# Fitting a helical minibinder to a DUF6457 protein

The site on this DUF6457 domain-containing protein from Micromonosporaceae is largely nonpolar and uneven. Its helices present leucines, valines and aromatic rings next to small alanines and glycines, along with a few arginines. A binder has to cover that greasy surface while accommodating the charges beside it.

Target sequence: MTTTLDDWTTAVCAELGLDAAQVPVPALLDLTRSVAHQVLRPGAPIAAYLLGIAVGRGAEPAEAANRLRDLVANWPVQLGSEGPGDTRA

Starting binder, 65 residues: DNDDDDKEVLKTAKALVKLGVKDIKQVIKEGKEKGISPKEVERKIKTIKVAILLTLLVTAYILNN

Modelled complex:
């Protein structure tokens, strides 16, 4: 059970020549859940791709993830919202 | 049902990977044509590879959950 995502991560990193130990999996999955719930499920792979581009171009990973989390938190309520649509960050 | 959501996630991920692979090929081609240093070409390729990695990770997570 604990090995499927780890095995996938390891295999992809090996294929691409990347260091699997430096992938912040828990933080990435938290962002994924936030995007999928607040925006749309297909938005999650898009956010992951764009985060990777930003980091590769020099963005600090924690800073970039925080900016995306802020964007998600302020995203106009589309689905599953119960309330008046007041979105404060 | 989840089948339609999962199909959209997978379709999106496949499109992003195709885009990334196409971009890598373009970076290699331009590097050769313009004489860009091998280190700079590798840096650009690594950027795209990281983007592909994160896309595949997130997709696998979503499809399993």
């Amino acid at each position: 059970m604990t090995t499927t995502l780890d095995d996938w991560t390891t295999a992809v990193c090996a294929e691409l020549g990347l260091d699997a130990a430096q992938v912040p999996v828990p933080a990435l999955l938290d962002l994924t859940r936030s995007v999928a719930h607040q925006v749309l499920r297909p938005g999650a792979p898009i956010a992951a791709y764009l985060l990777g581009i930003a980091v590769g171009r020099g963005a600090e990973p924690a800073e970039a993830a925080n900016r995306l989390r802020d964007l998600v938190a302020n995203w106009p309520v589309q689905l599953g919202s119960e309330g008046p649509g007041d979105t404060r960050a | 049902d989840n089948d339609d959501d999962d199909k959209e996630v997978l379709k999106t991920a496949k499109a992003l990977v195709k885009l990334g692979v196409k971009d890598i090929k373009q970076v290699i081609k331009e590097g050769k044509e313009k004489g860009i240093s091998p280190k700079e070409v590798e840096r650009k390729i690594k950027t795209i590879k990281v983007a592909i990695l994160l896309t595949l990770l997130v997709t696998a997570y979503i499809l399993n959950n």

Binder helix 2 supplies most of the starting interface, from Lys46 to Ile62. Helix 1 adds Val9, Thr12 and Leu16, while its Asp5 and Asp6 form salt bridges with target Arg41. Each mutant is made from, and compared with, the best design so far, called the incumbent. All structures here are predicted, and every verdict on binding is computed from them rather than measured.

## The C-terminal end of helix 2

A60L is predicted to be neutral. Binder Ala60 rests against target Trp8, whereas the leucine gives up that contact and only grazes target Leu5. Elsewhere, binder Glu8 meets target Pro42. The larger side chain seems to offer no net advantage, and alanine stays.

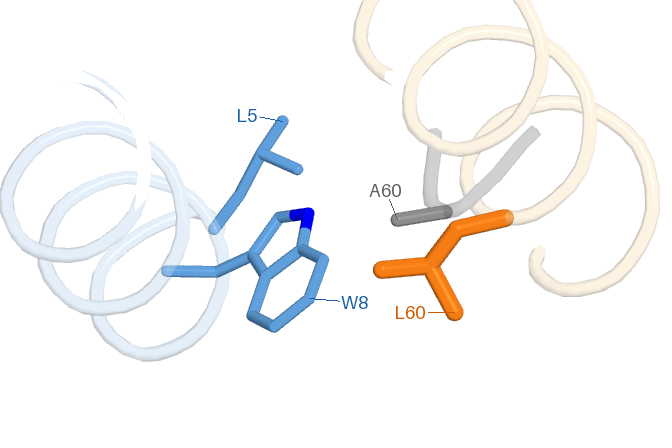
A60L beside target Leu5 and Trp8, with the old side chain in gray, the new one in orange and target residues in blue. Throughout, dashed lines are the polar contacts of just the one model drawn; the text follows the consensus of the predictions, so the two can differ.

With L57R, predicted affinity decreases. Binder Leu57 sits among target Leu5, Thr9 and Leu28, but arginine merely brushes Ala20, Val23 and Leu29. Binder Lys49 and Leu53 also lose packing. A charged group is probably hard to house in this mostly nonpolar patch, and the mutation is dropped.

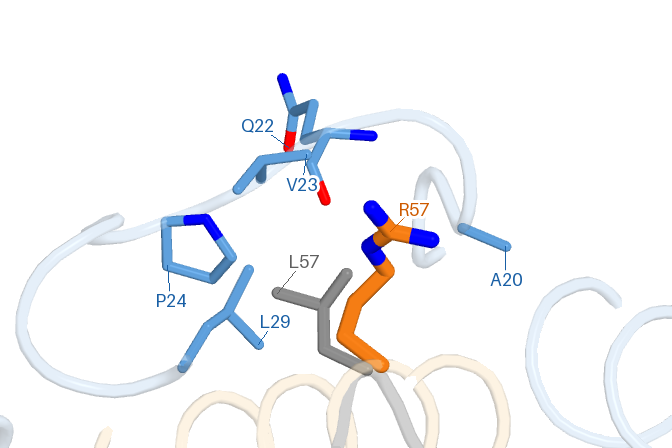
L57R near target Ala20, Val23 and Leu29, with the old binder overlaid on the new pose.

I62R is predicted to be deleterious. The binder's isoleucine lies against target Thr32, while arginine makes only glancing contact with target Ala36 and Ala44. Binder Val9, Leu57 and Val58 shed contacts too. Lost packing, perhaps compounded by repulsion from nearby target Arg41, could explain the result.

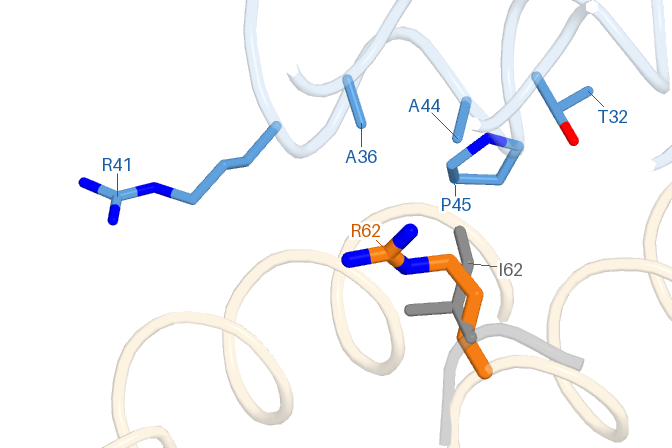
I62R with target Thr32, Ala36, Arg41 and Ala44.

## Along the binding face of helix 2

A51I brings a large decrease in predicted affinity. Like alanine, the isoleucine touches target Tyr49, Gly52 and Ile53. However, binder Thr47 loses its packing against target Ile53 and Gly56, and its hydrogen bond to the Gly56 backbone. New contacts from binder Val50 and Leu57 do not compensate. Glycine lets helices approach closely, so a branched side chain opposite Gly52 may wedge them apart.

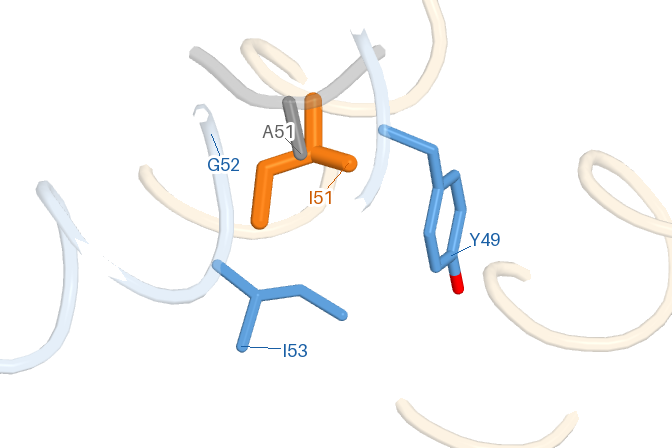
A51I opposite target Tyr49, Gly52 and Ile53.

For Y61H, the prediction is neutral. Binder Tyr61 spans target Leu29, Thr32 and Arg33, and the smaller histidine keeps only Leu29. Contacts gained between binder Glu8 and target Pro42, and between binder Leu54 and target Gly52, may offset the loss. The incumbent retains tyrosine.

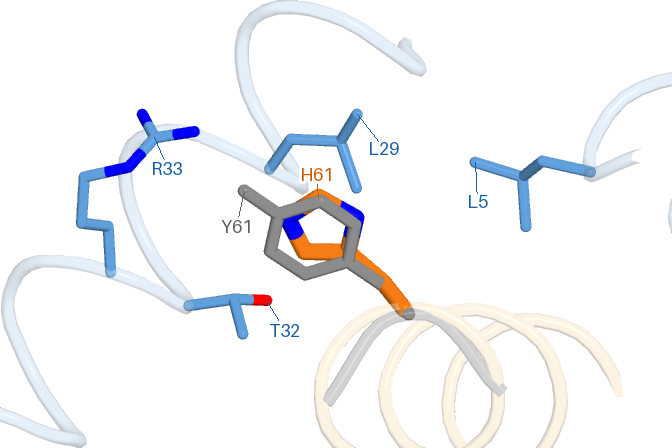
Y61H with target Leu5, Leu29, Thr32 and Arg33.

The L56F mutation lowers predicted affinity. Binder Leu56 nestles against target Trp8 and Val12, and its backbone hydrogen-bonds to Trp8. Phenylalanine hardly reaches that tryptophan, and binder Ala60 loses contact with it. The hydrogen bond from binder Lys49 to the backbone of target Leu16 also disappears, suggesting that the rigid ring disturbs the seating of the helix.

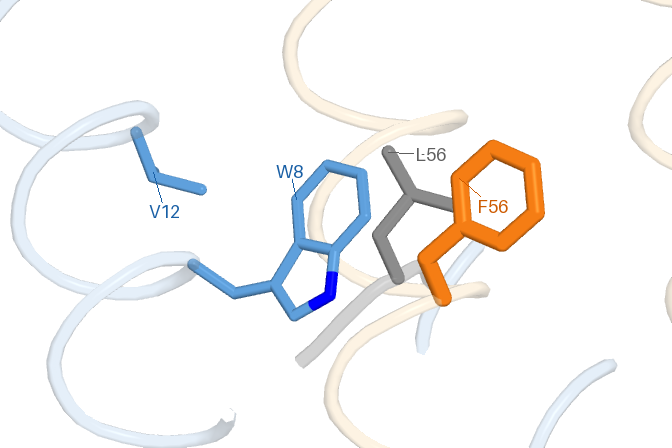
L56F beside target Trp8 and Val12.

K46M leaves predicted affinity about where it was. Either side chain leans on target Leu18, and no other contact changes. The hydrocarbon part of the binder's lysine apparently does what methionine can do here, so Lys46 remains.

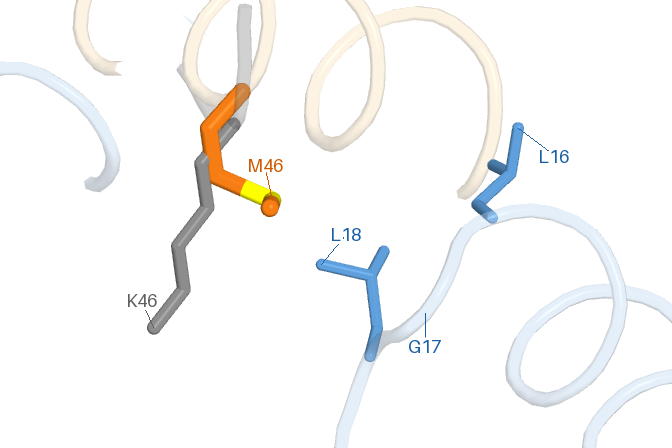
K46M near target Leu16, Gly17 and Leu18.

I62L is predicted to be beneficial. Leucine preserves the contact with target Thr32, and its backbone now hydrogen-bonds to target Arg41. Binder Leu54 also reaches target Gly52. Moving the branch away from the backbone may let the helix end settle better while keeping the nonpolar character that arginine lacks. This mutant becomes the incumbent.

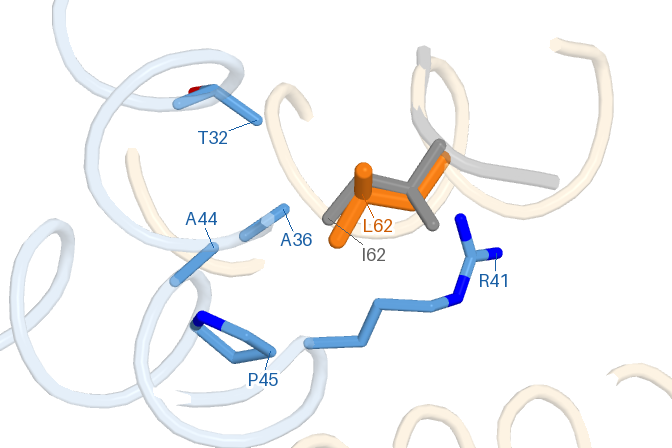
I62L with target Thr32, Ala36, Arg41 and Pro45.

When L53W is added, predicted affinity decreases. Binder Leu53 fits against target Val12, Cys13 and Leu18, whereas tryptophan contacts Trp8 and Val12. Binder Lys46 and Val50 lose packing, and Lys49 loses its hydrogen bond to the target backbone. The indole is probably too bulky for the space leucine occupies.

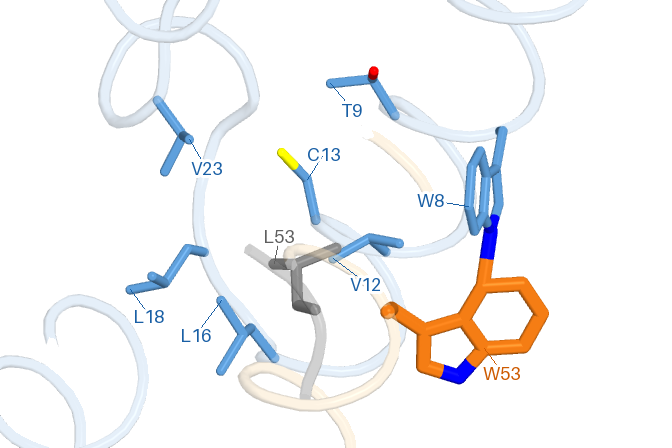
L53W among target Trp8, Val12, Cys13 and Leu18.

A51P comes out neutral in the prediction. Proline keeps alanine's contacts with target Tyr49, Gly52 and Ile53, although binder Thr47 loses its hydrogen bond to target Gly56 and some nearby packing goes. The compact ring seems to be tolerated, and loss of that bond alone is unlikely to explain the isoleucine result. Ala51 is retained.

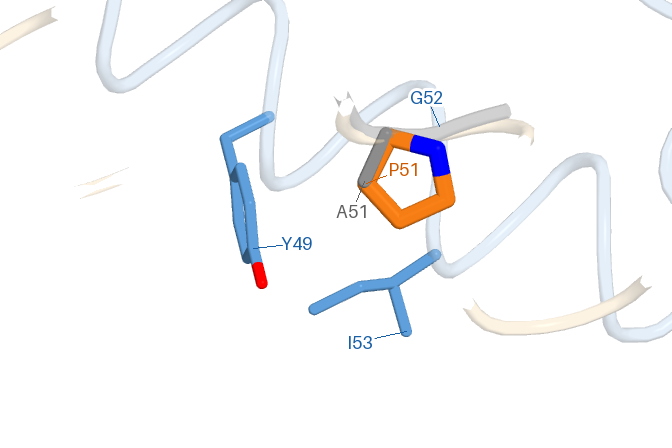
A51P opposite target Tyr49, Gly52 and Ile53.

## Facing the target helix from Pro42 to Val55

T12V has essentially no effect on predicted affinity. On binder helix 1, threonine and the similarly shaped valine both contact target Pro45 and Ile46. The hydroxyl appears to matter little either way, and the incumbent is unchanged.

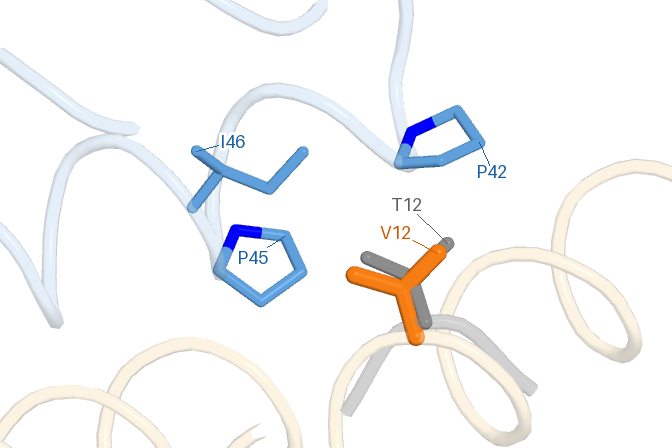
T12V with target Pro42, Pro45 and Ile46.

With L54Y, predicted affinity increases. Binder Leu54 touches target Ala48, Leu51 and Gly52. Tyrosine keeps these and extends to target Pro24, Leu28 and Val55, while binder Leu57 relinquishes Leu28. The ring plausibly fills nonpolar space that leucine leaves open. The incumbent is now I62L+L54Y.

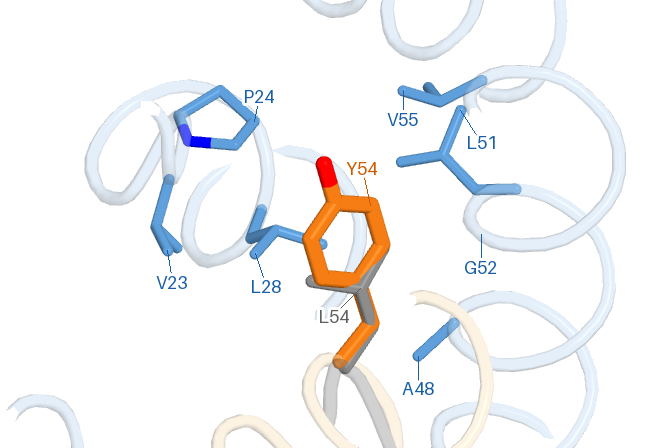
L54Y among target Pro24, Leu28, Ala48, Leu51, Gly52 and Val55.

## The target's N-terminal helix and the binder's ends

L57I is predicted to be neutral. The binder's isoleucine holds on to target Leu5 and Thr9 and recovers Leu28, while binder Ile52 loses contact with target Leu16. Unlike arginine, it preserves the aliphatic chemistry that this patch seems to prefer. Leucine stays.

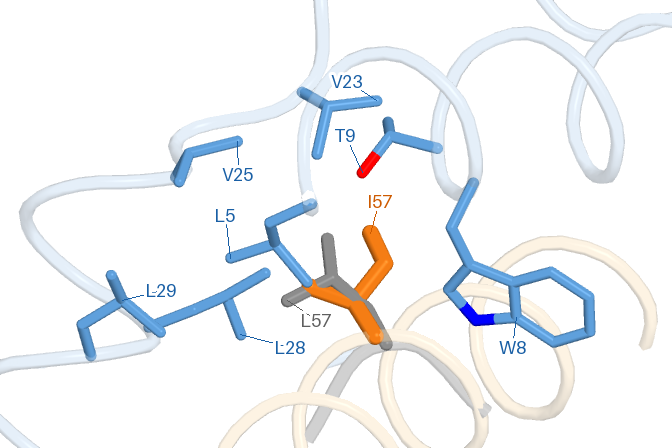
L57I with target Leu5, Thr9 and Leu28.

L63K barely alters predicted affinity. Neither residue makes a lasting contact with the target, although binder Leu57 regains target Leu28 in the mutant. A charge is presumably tolerated here because it can remain in solvent. The mutation is not carried forward.

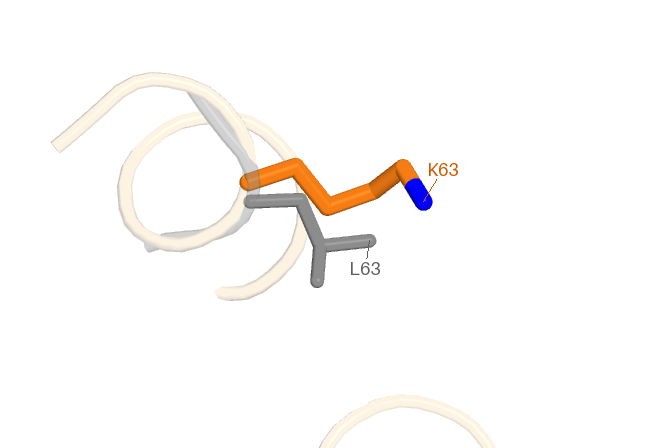
L63K on the binder, with no target residue close enough to draw.

D1S is predicted to be beneficial. Neither aspartate nor serine at the binder's N-terminus engages the target steadily, and the only contact change is that binder Ile52 leaves target Leu16. The contacts do not explain this gain. The incumbent becomes I62L+L54Y+D1S.

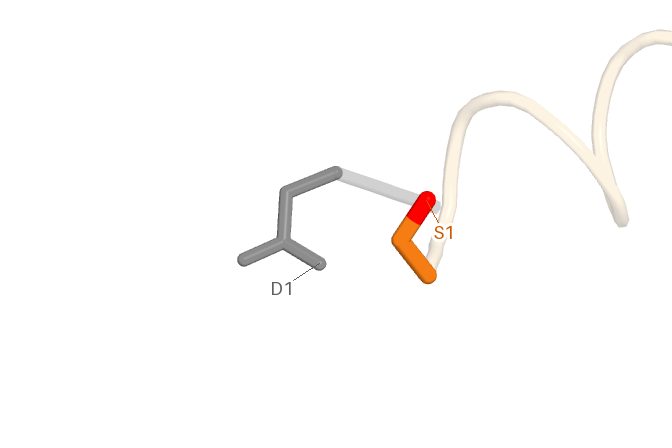
D1S with the old binder overlaid on the new pose and no target residue close enough to draw.

## The middle of helix 2

A51T is predicted to be strongly deleterious. Threonine still meets target Tyr49, Gly52 and Ile53, and binder Ile52 picks up target Leu16, so the contacts alone show no cause. Threonine and isoleucine both branch at the beta carbon, unlike alanine and proline, which suggests that bulk spreading out next to the backbone fits poorly here. Burying a hydroxyl may add to the cost.

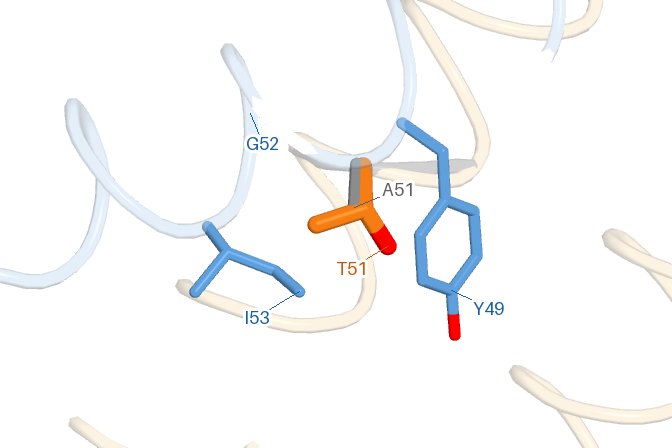
A51T opposite target Tyr49, Gly52 and Ile53.

Under K49R, predicted affinity holds roughly steady. Both long, basic side chains lie along target Leu16 and Leu18. Binder Ile52 gains target Leu16 while binder Val58 loses target Leu28, apparently an even trade. Lys49 is kept.

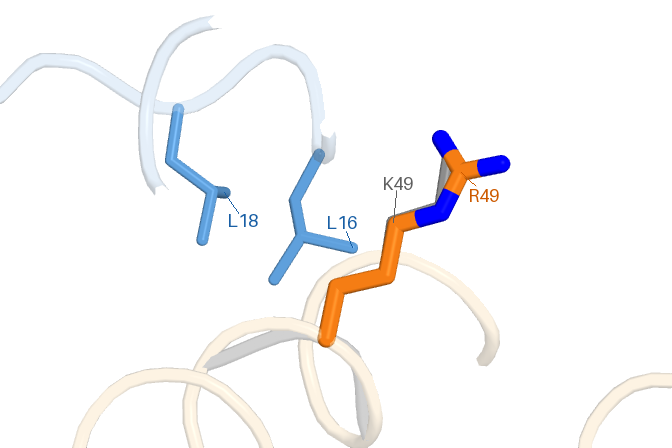
K49R beside target Leu16 and Leu18.

L57I, now made in the incumbent that carries Ser1, is again predicted to be neutral. Isoleucine keeps target Thr9 but exchanges Leu5 for Leu28, and binder Val58 gains target Pro45. The two isomers seem to cover this patch about equally well, and Leu57 remains.

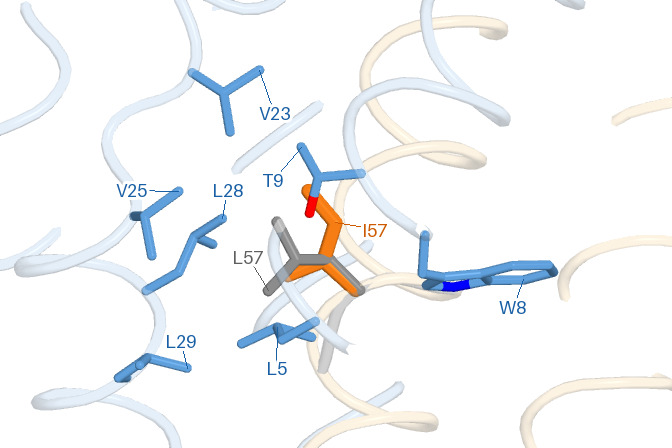
L57I near target Leu5, Trp8, Thr9 and Leu28.

## The acidic stretch of helix 1

E8D makes no appreciable difference to predicted affinity. Binder Glu8 touches target Pro42, and the shorter aspartate keeps both that contact and the negative charge. Side-chain length seems to matter little between these two, and glutamate stays.

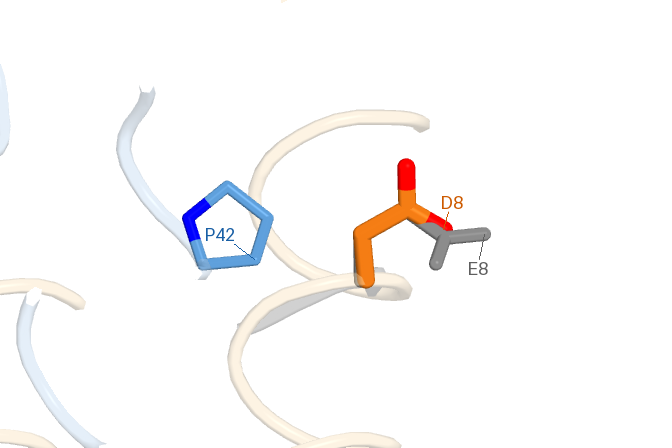
E8D beside target Pro42.

## The interface as a whole

The best design in the series is D1S+L54Y+I62L. Its predicted affinity is far higher than that of the start, and its interface is modelled with confidence.

Best binder sequence: SNDDDDKEVLKTAKALVKLGVKDIKQVIKEGKEKGISPKEVERKIKTIKVAILYTLLVTAYLLNN

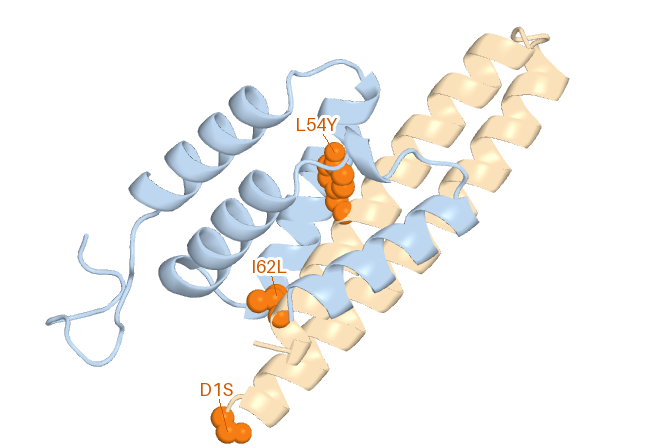
The whole complex, with the target in pale blue, the binder in pale orange and the side chains changed by D1S+L54Y+I62L as orange spheres.

The predictions favor a binder whose second helix presents a continuous nonpolar face, with size matched to each position. Binder position 54 has room for tyrosine, which reaches from target Pro24 and Leu28 across to Val55. Position 51, opposite target Gly52, calls for a compact residue such as alanine, with proline tolerated. Leucine suits binder positions 53 and 56 near target Val12, either leucine or isoleucine serves at 57, and leucine is preferred at 62, beside target Thr32 and Arg41.

Helix 1 supports this face through a salt bridge from binder Asp6 to target Arg41 and packing from binder Val9 and Leu16, though no mutant tests those residues. Binder positions 8, 12, 46, 49, 61 and 63 accept the substitutions tried, and serine is favored over aspartate at position 1 for no evident structural reason. The changes to avoid, according to the predictions, are beta-branched residues at 51, large aromatic rings at 53 and 56, and arginine at 57 or 62.